The starting design was a 67-residue helical minibinder that lay across a mostly helical face of a bacterial acyl carrier protein. Every structure and binding outcome described here came from computational prediction, and none was measured.

Target sequence: MSNREKLRALIQDVFLLSPDEFRFDLRRDEVETWDSLGVVALAVGVQQIFGYHFSPDEANSITGVQHVMTILSSKGIAFDD

Starting binder: DDDDADDAAERARIEAVFDAAVDDYLEVLRRNEEKRSLSPRALLEEIVEAKPDRYPPLDARLEARRR

Predicted structure:
């Protein structure tokens, strides 16, 4: 699976989104389930799938799905087609 | 200011449980290969519910909103 597909599946699982609800430009304030538990779940999922460890501060600063991709891209995880 | 203090308090609450939850999550996966198929959120919810003294409800407000 591509890194984009892995991230999509993770985001859908963590935030309980149907395929119709998912967008790569989703913002945290648009997602009701992006709460304290969701933040921790995202962090453990990213660690398990991509091997990158978010600090608590970093995880709390994430503003959306695009922001996640920007952080991971800066660490060498490409989200090309 | 008080708005900044509210943000800092939320961050501190998450920080207090974040590292512990990550450690417990990874240990559960290590001990229980069958749970590797669960979504990260589902497994984390099981862990938090199994240790309520260590992990008070992270989303009590979300539960209240469902009423």
């Amino acid at each position: 699976m591509s890194n984009r597909e892995k991230l999509r599946a993770l985001i859908q699982d963590v935030f309980l989104l149907s395929p119709d609800e998912f967008r790569f430009d989703l913002r945290r304030d648009e997602v009701e389930t992006w709460d304290s538990l969701g933040v921790v779940a995202l962090a453990v999922g990213v660690q398990q799938i991509f091997g990158y460890h978010f600090s608590p501060d970093e995880a709390n600063s994430i503003t959306g799905v695009q922001h996640v991709m920007t952080i991971l891209s800066s660490k060498g995880i490409a989200f090309d087609d | 200011d008080d708005d900044d203090a509210d943000d800092a308090a939320e961050r501190a609450r998450i920080e207090a449980v974040f590292d512990a939850a990550v450690d417990d999550y990874l240990e559960v996966l290590r001990r229980n290969e069958e749970k590797r198929s669960l979504s990260p959120r589902a497994l984390l919810e099981e862990i938090v519910e199994a240790k309520p003294d260590r992990y008070p409800p992270l989303d009590a407000r979300l539960e209240a909103r469902r009423r």

Binder helix 1 supplied much of the interface. Its I14 rested against target S36 and N60, and its E15 touched target P56 while sitting near the like-charged D57. Binder F18 nestled among target V40, A43, S55, P56 and A59. Further along, binder V22 and Y25 covered target V44, and target Q48 formed a hydrogen bond with binder Y25 and touched binder L29.

Binder S39, in a loop, met target D13. In helix 3, P40 lay against target L10 and G45, L44 against target L37, V40 and A41, and E45 against target L37. Binder R41 hydrogen-bonded to the backbone of target V14 and T33 and formed a salt bridge with target D35. From helix 4, L58 reached target L37 and R65 paired with target E32.

Each round mutated the best binder so far, which I'll call the template, and was judged against it.

Round 1 tried I14V, and the predicted effect was neutral. Valine is one carbon smaller than isoleucine, and here it lost target S36 and only grazed N60. Those contacts apparently mattered little in this setting. The starting design remained the template.

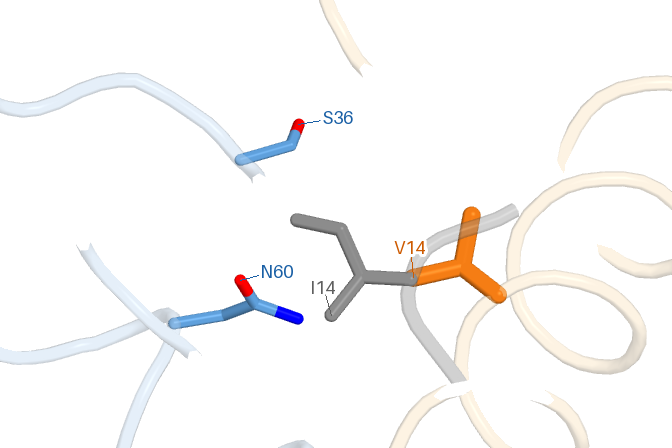
Binder I14V beside target S36 and N60, with the old side chain in gray, the new one in orange and target residues in blue. Dashes in these pictures mark polar contacts in a single prediction; the text counts only contacts that most of the models share.

Round 2 combined F18V with R41G, for a negative predicted effect. The binder gave up both the aromatic ring near target A43 and P56 and the arginine that bonded to the target backbone and D35. It settled in a different orientation, with V18 against target D13 and V14, and the G41 backbone hydrogen-bonded to target N60. Either loss could have displaced it, and neither mutation was kept.

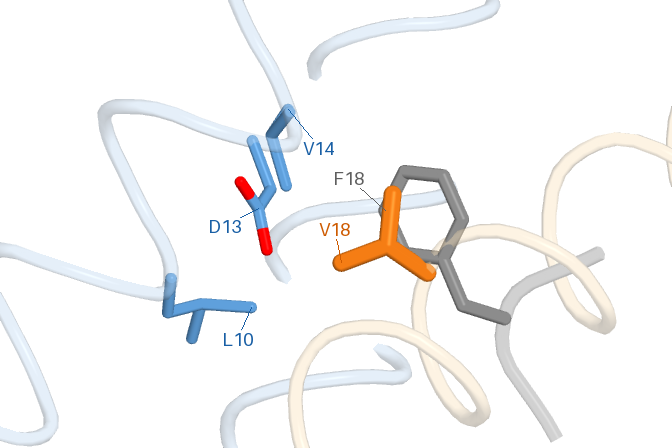
F18V with target L10, D13 and V14, the old binder overlaid on the new pose.

In round 3, R13E had a strongly positive predicted effect. The arginine in helix 1 had made no lasting contact with the target, whereas the glutamate lay against target S36 and hydrogen-bonded to it. Nearby, binder E10 gained contact with target D35, I14 with target V39, and D19 with target P56, while E15 lost target P56 and F18 lost target V40.

A carboxylate is a good acceptor for a serine hydroxyl, so the new bond may have helped seat this end of the helix. Overall charge would have been a poor guide, since the mutation added an acid next to an acidic target. This variant became the template.

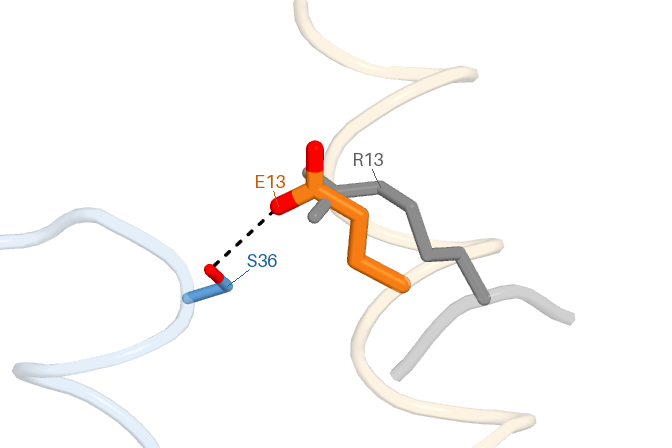
R13E next to target S36.

Round 4 brought V22T and L62F, and the predicted effect was strongly negative. In the template, V22 touched target V44, and L62 in helix 4 touched target L37. The variant could not be placed reliably on the target. Threonine may have put a hydroxyl on a greasy surface, or phenylalanine may have been too bulky, but the pair could not separate these explanations.

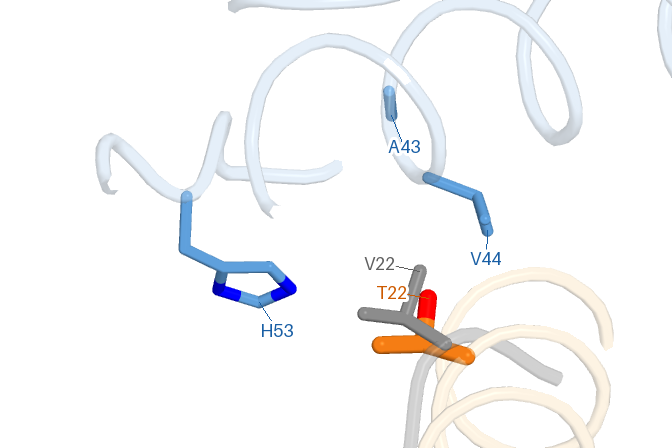
V22T with target A43, V44 and H53.

E15A, in round 5, also had a large negative predicted effect. It removed the acid near target D57, which might have been expected to relieve repulsion. The alanine touched target P56 and binder F18 regained target V40, but binder E13 lost its hydrogen bond to target S36, E10 lost target D35, and R11 lost target N60. Loosening the start of helix 1 plausibly outweighed any electrostatic relief.

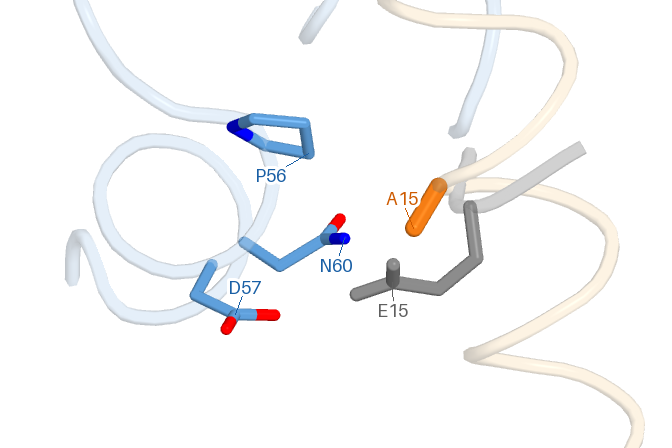
E15A near target P56, D57 and N60.

Round 6 tested Y25E, with a sharply negative predicted effect. The tyrosine had covered target V44 and hydrogen-bonded to target Q48, and with glutamate no dependable binding arrangement emerged. Glutamate can accept a hydrogen bond, but its short, charged side chain was probably a poor substitute for a ring lying on valine. The template still carried only R13E.

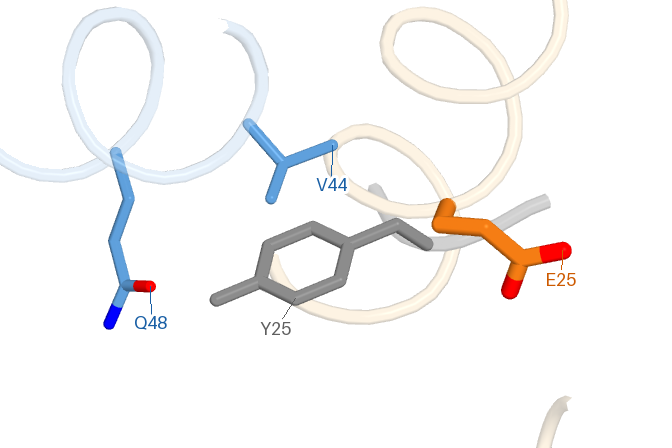
Y25E with target V44 and Q48, the variant overlaid on the earlier design's pose.

Round 7 paired I14V with D59Y, and the predicted effect was large and positive. Binder V14 touched target S36, V39 and N60, just as isoleucine had in the template. Position 59, in binder helix 4, had no consistent target contact before or after. Elsewhere, binder R11 gained a backbone hydrogen bond to target N60 and Y25 settled against target Q48, while D19 lost target P56.

The contacts at the mutated sites did not explain the gain. I14V had been neutral in round 1, but that was before R13E, so D59Y could not simply be given the credit. Both mutations joined R13E in the new template.

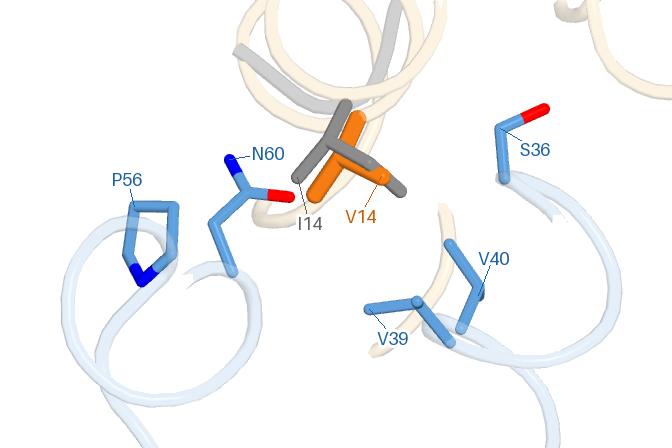
I14V among target S36, V39, V40, P56 and N60.

For R11A with Y25F in round 8, the predicted effect was strongly negative. Binder R11 had touched and hydrogen-bonded to target N60, whereas A11 found no stable partner. The binder adopted another orientation, in which F25 left target Q48 and lay on target L37, V40, A41 and V44. Without its hydroxyl, the ring may have preferred that hydrophobic patch, though R11A could also have contributed.

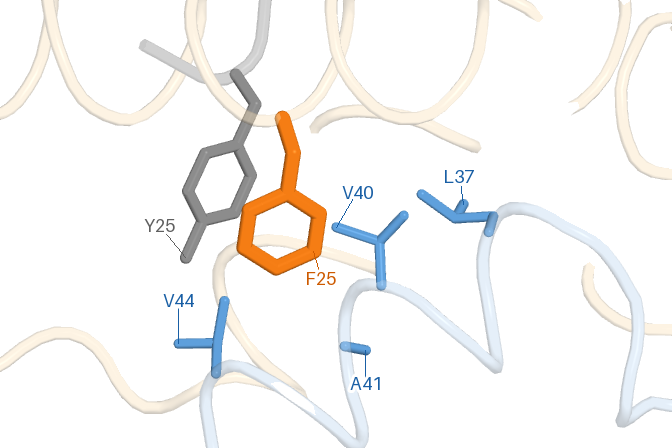
Y25F with target L37, V40, A41 and V44, the old binder overlaid on the new pose.

Round 9 introduced V22Q and P40L, giving a large negative predicted effect. Binder V22 had covered target V44, and P40 had fitted against target L10 and G45. The variant's placement was too uncertain to read new contacts. Proline is compact and suits the start of a helix, so leucine may have spoiled the close approach to the target's glycine, and the polar glutamine may have carried its own cost.

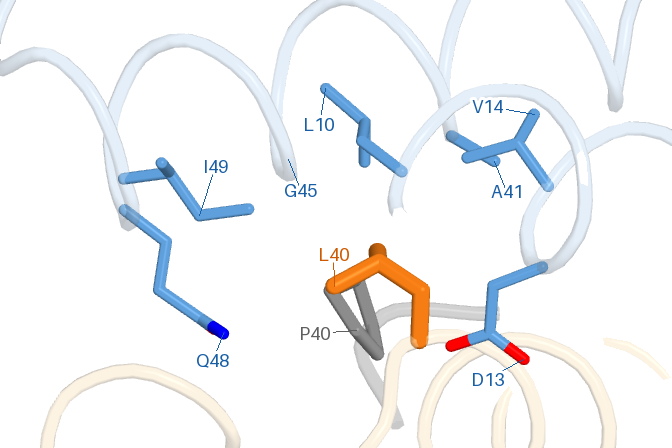
P40L with nearby target residues including L10, D13, V14 and G45.

F18T and S39K came together in round 10, and their predicted effect was heavily negative. In the template, F18 lay among target A43, F54, S55, P56 and A59, and S39 hydrogen-bonded to target D13. The variant sat differently, with T18 on target S36 and K39 just brushing target Q48, so the lysine did not pair with target D13. As in round 2, a smaller residue at binder position 18 coincided with a new orientation. That suggested an anchoring role for the ring, although it was never mutated alone.

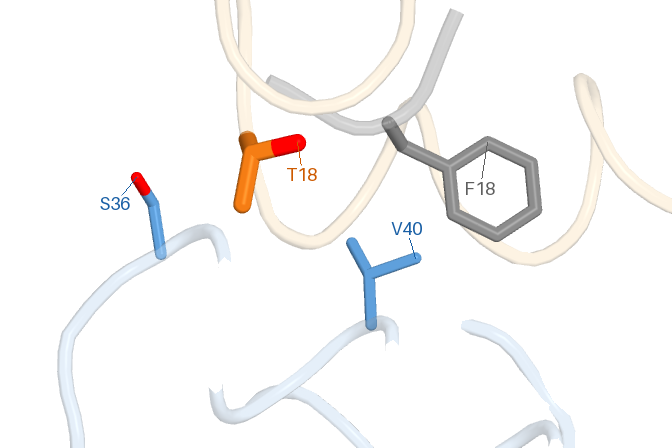
F18T with target S36 and V40, the old binder overlaid on the new pose.

Round 11 made the single mutation L26M, whose predicted effect was strongly negative. The leucine in helix 1 had leaned on target Q47, while the methionine held no regular contact and the binder changed orientation. Both side chains are hydrophobic, so perhaps the branched, less flexible shape of leucine mattered. The lost contact hardly explained so large a change.

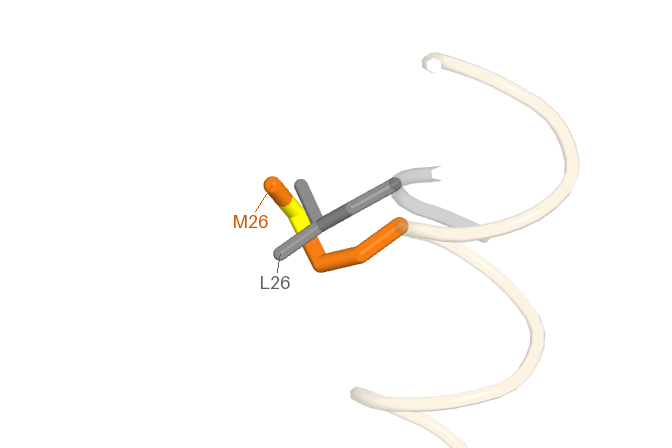
L26M with the old binder overlaid on the new pose and no target residue near enough to draw.

With V22H in round 12, the predicted effect was essentially nil. Valine had touched only target V44, and histidine kept that contact while reaching target A43, Q47 and H53. There was evidently room for a ring, but the wider contact may have been offset by the cost of burying polar atoms. The template kept V22.

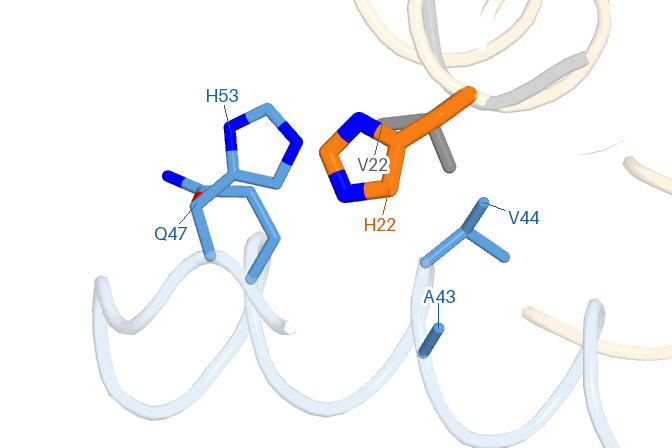
V22H with target A43, V44, Q47 and H53.

Round 13 tested Y25F by itself, and the predicted effect was strongly negative. Tyrosine had lain against target V44 and Q48 and hydrogen-bonded to the latter. Removing only its hydroxyl left the binder without a well-defined position. This suggested that the bond to target Q48 helped fix the helix in place, and that Y25F could have been enough to cause the result in round 8.

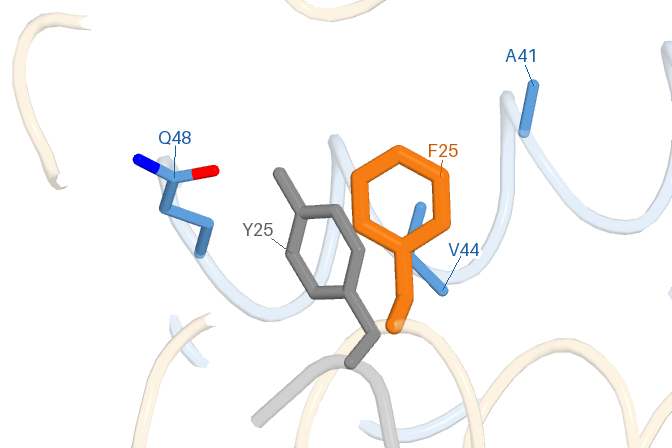
Y25F with target A41, V44 and Q48, the variant overlaid on the earlier design's pose.

Round 14 applied the reversions E13R and V14I, with a large negative predicted effect. Binder R13 lost contact with target S36, including the hydrogen bond, and I14 kept target S36 but lost V39 and N60. Binder E10 lost its salt bridge to target R28 and its contact with target D35, and R11 lost its backbone bond to target N60, although D19 regained target P56. Binder Y59 was still present, so it was apparently not enough to sustain the template's interface.

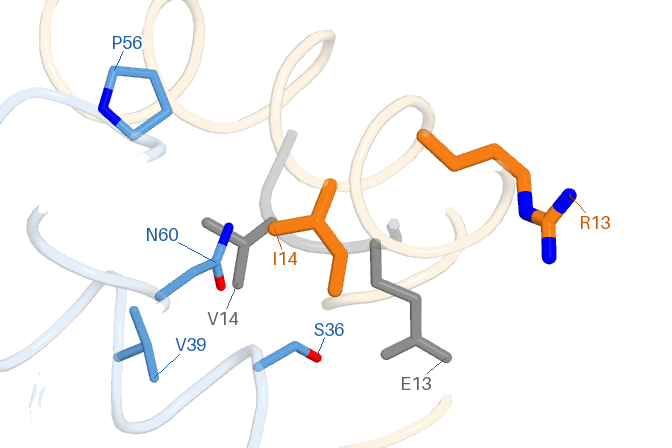
V14I and E13R with target S36, V39, P56 and N60.

Combining Y25F and L26M in round 15 produced a strongly negative predicted effect. The binder shifted, with F25 again on target L37, V40, A41 and V44, and M26 away from target Q47. Binder F18 picked up target V39, A21 target L37, and V22 target V40, but E10 lost target R28 and D35, and R11 lost its bond to target N60. Each mutation had been unfavorable alone, and the new hydrophobic contacts did not seem to replace the polar ones.

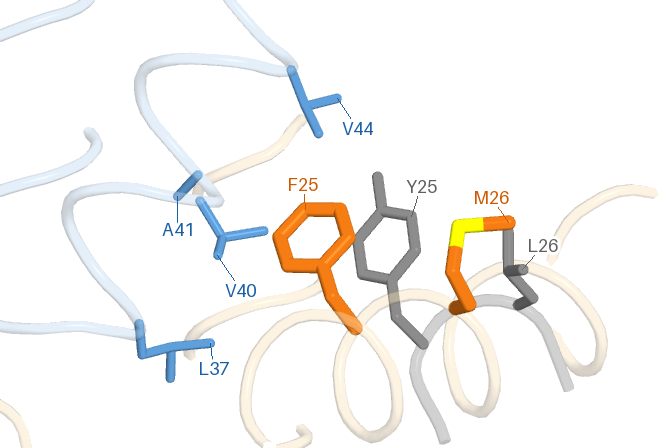
Y25F and L26M with target L37, V40, A41 and V44, the old binder overlaid on the new pose.

In round 16, the predicted effect of A21I was large and negative. The alanine in helix 1 had only skimmed target V40, and isoleucine made fuller contact with it. That gain did not explain the outcome. One possibility was that the larger side chain crowded a spot where the helix needed to lie close.

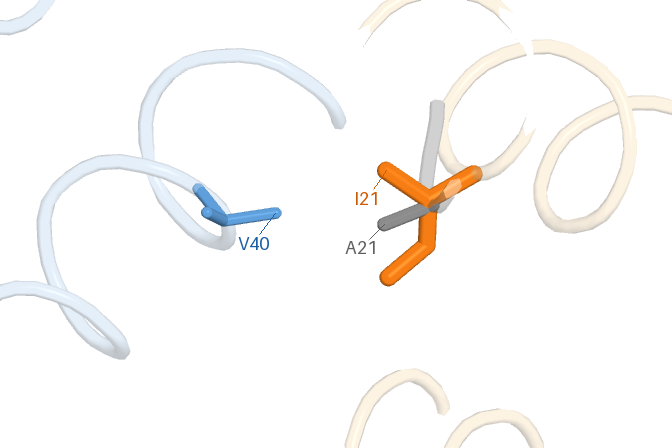
A21I beside target V40.

Round 17 tried E15A on the template from round 7, and the predicted effect was again strongly negative. The acid near target D57 was gone, and this time no trustworthy placement was found. The contacts did not reveal why glutamate was preferred, but the preference held in both backgrounds.

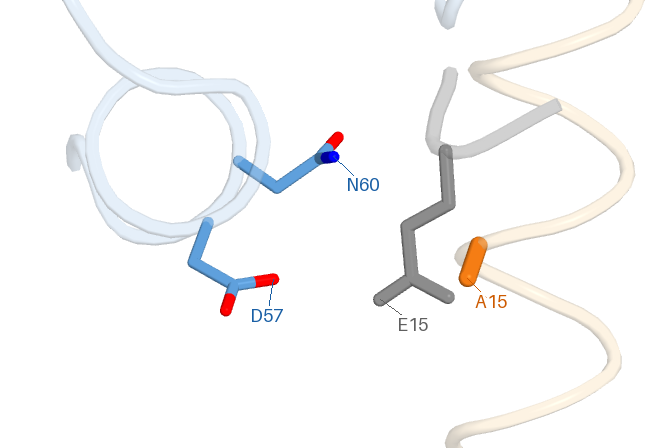
E15A with target D57 and N60.

The best design overall was the one from round 7, carrying R13E, I14V and D59Y. Its predicted binding was far better than that of the start, and its interface was modelled with confidence.

Final binder: DDDDADDAAERAEVEAVFDAAVDDYLEVLRRNEEKRSLSPRALLEEIVEAKPDRYPPLYARLEARRR

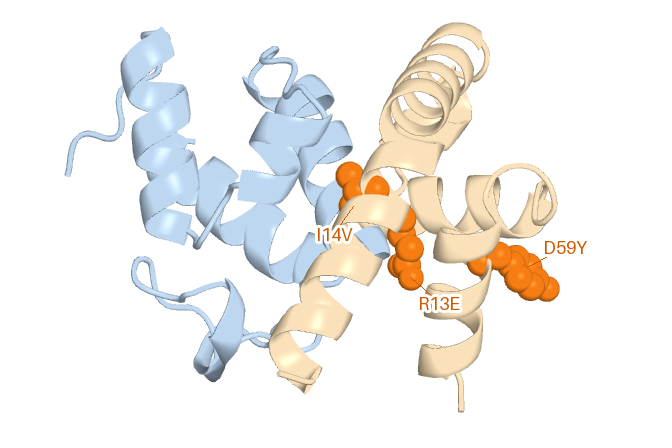
The whole final complex, with the target in pale blue, the binder in pale orange and the side chains from R13E, I14V and D59Y as orange spheres.

Against this target, the predictions favored a hydrophobic center held in position by polar contacts. At the center, they favored an aromatic ring at binder position 18 facing the target's A43 and F54 to P56 patch, and leucines at 44, 58 and 62 around target L37. Binder position 21 did better with alanine than isoleucine, 26 did better with leucine than methionine, and 22 accepted valine or histidine over target V44.

Near the start of helix 1, the favored arrangement had glutamate at 13 bonding to target S36, with valine at 14 beside it, E10 paired with target R28, and R11 held at target N60. Further along, it had tyrosine at 25, offering a ring to target V44 and a hydroxyl to target Q48. Binder S39, P40 and R41 held the region around target L10, D13 and V14, though they were only mutated alongside other positions.

The predictions argued against removing the hydroxyl of binder Y25, adding bulk at position 21, swapping E15 for alanine to ease an apparent charge clash and, less certainly, shrinking F18. Extra hydrophobic contact gave no predicted benefit when it came at the expense of the polar contacts that seemed to position helix 1.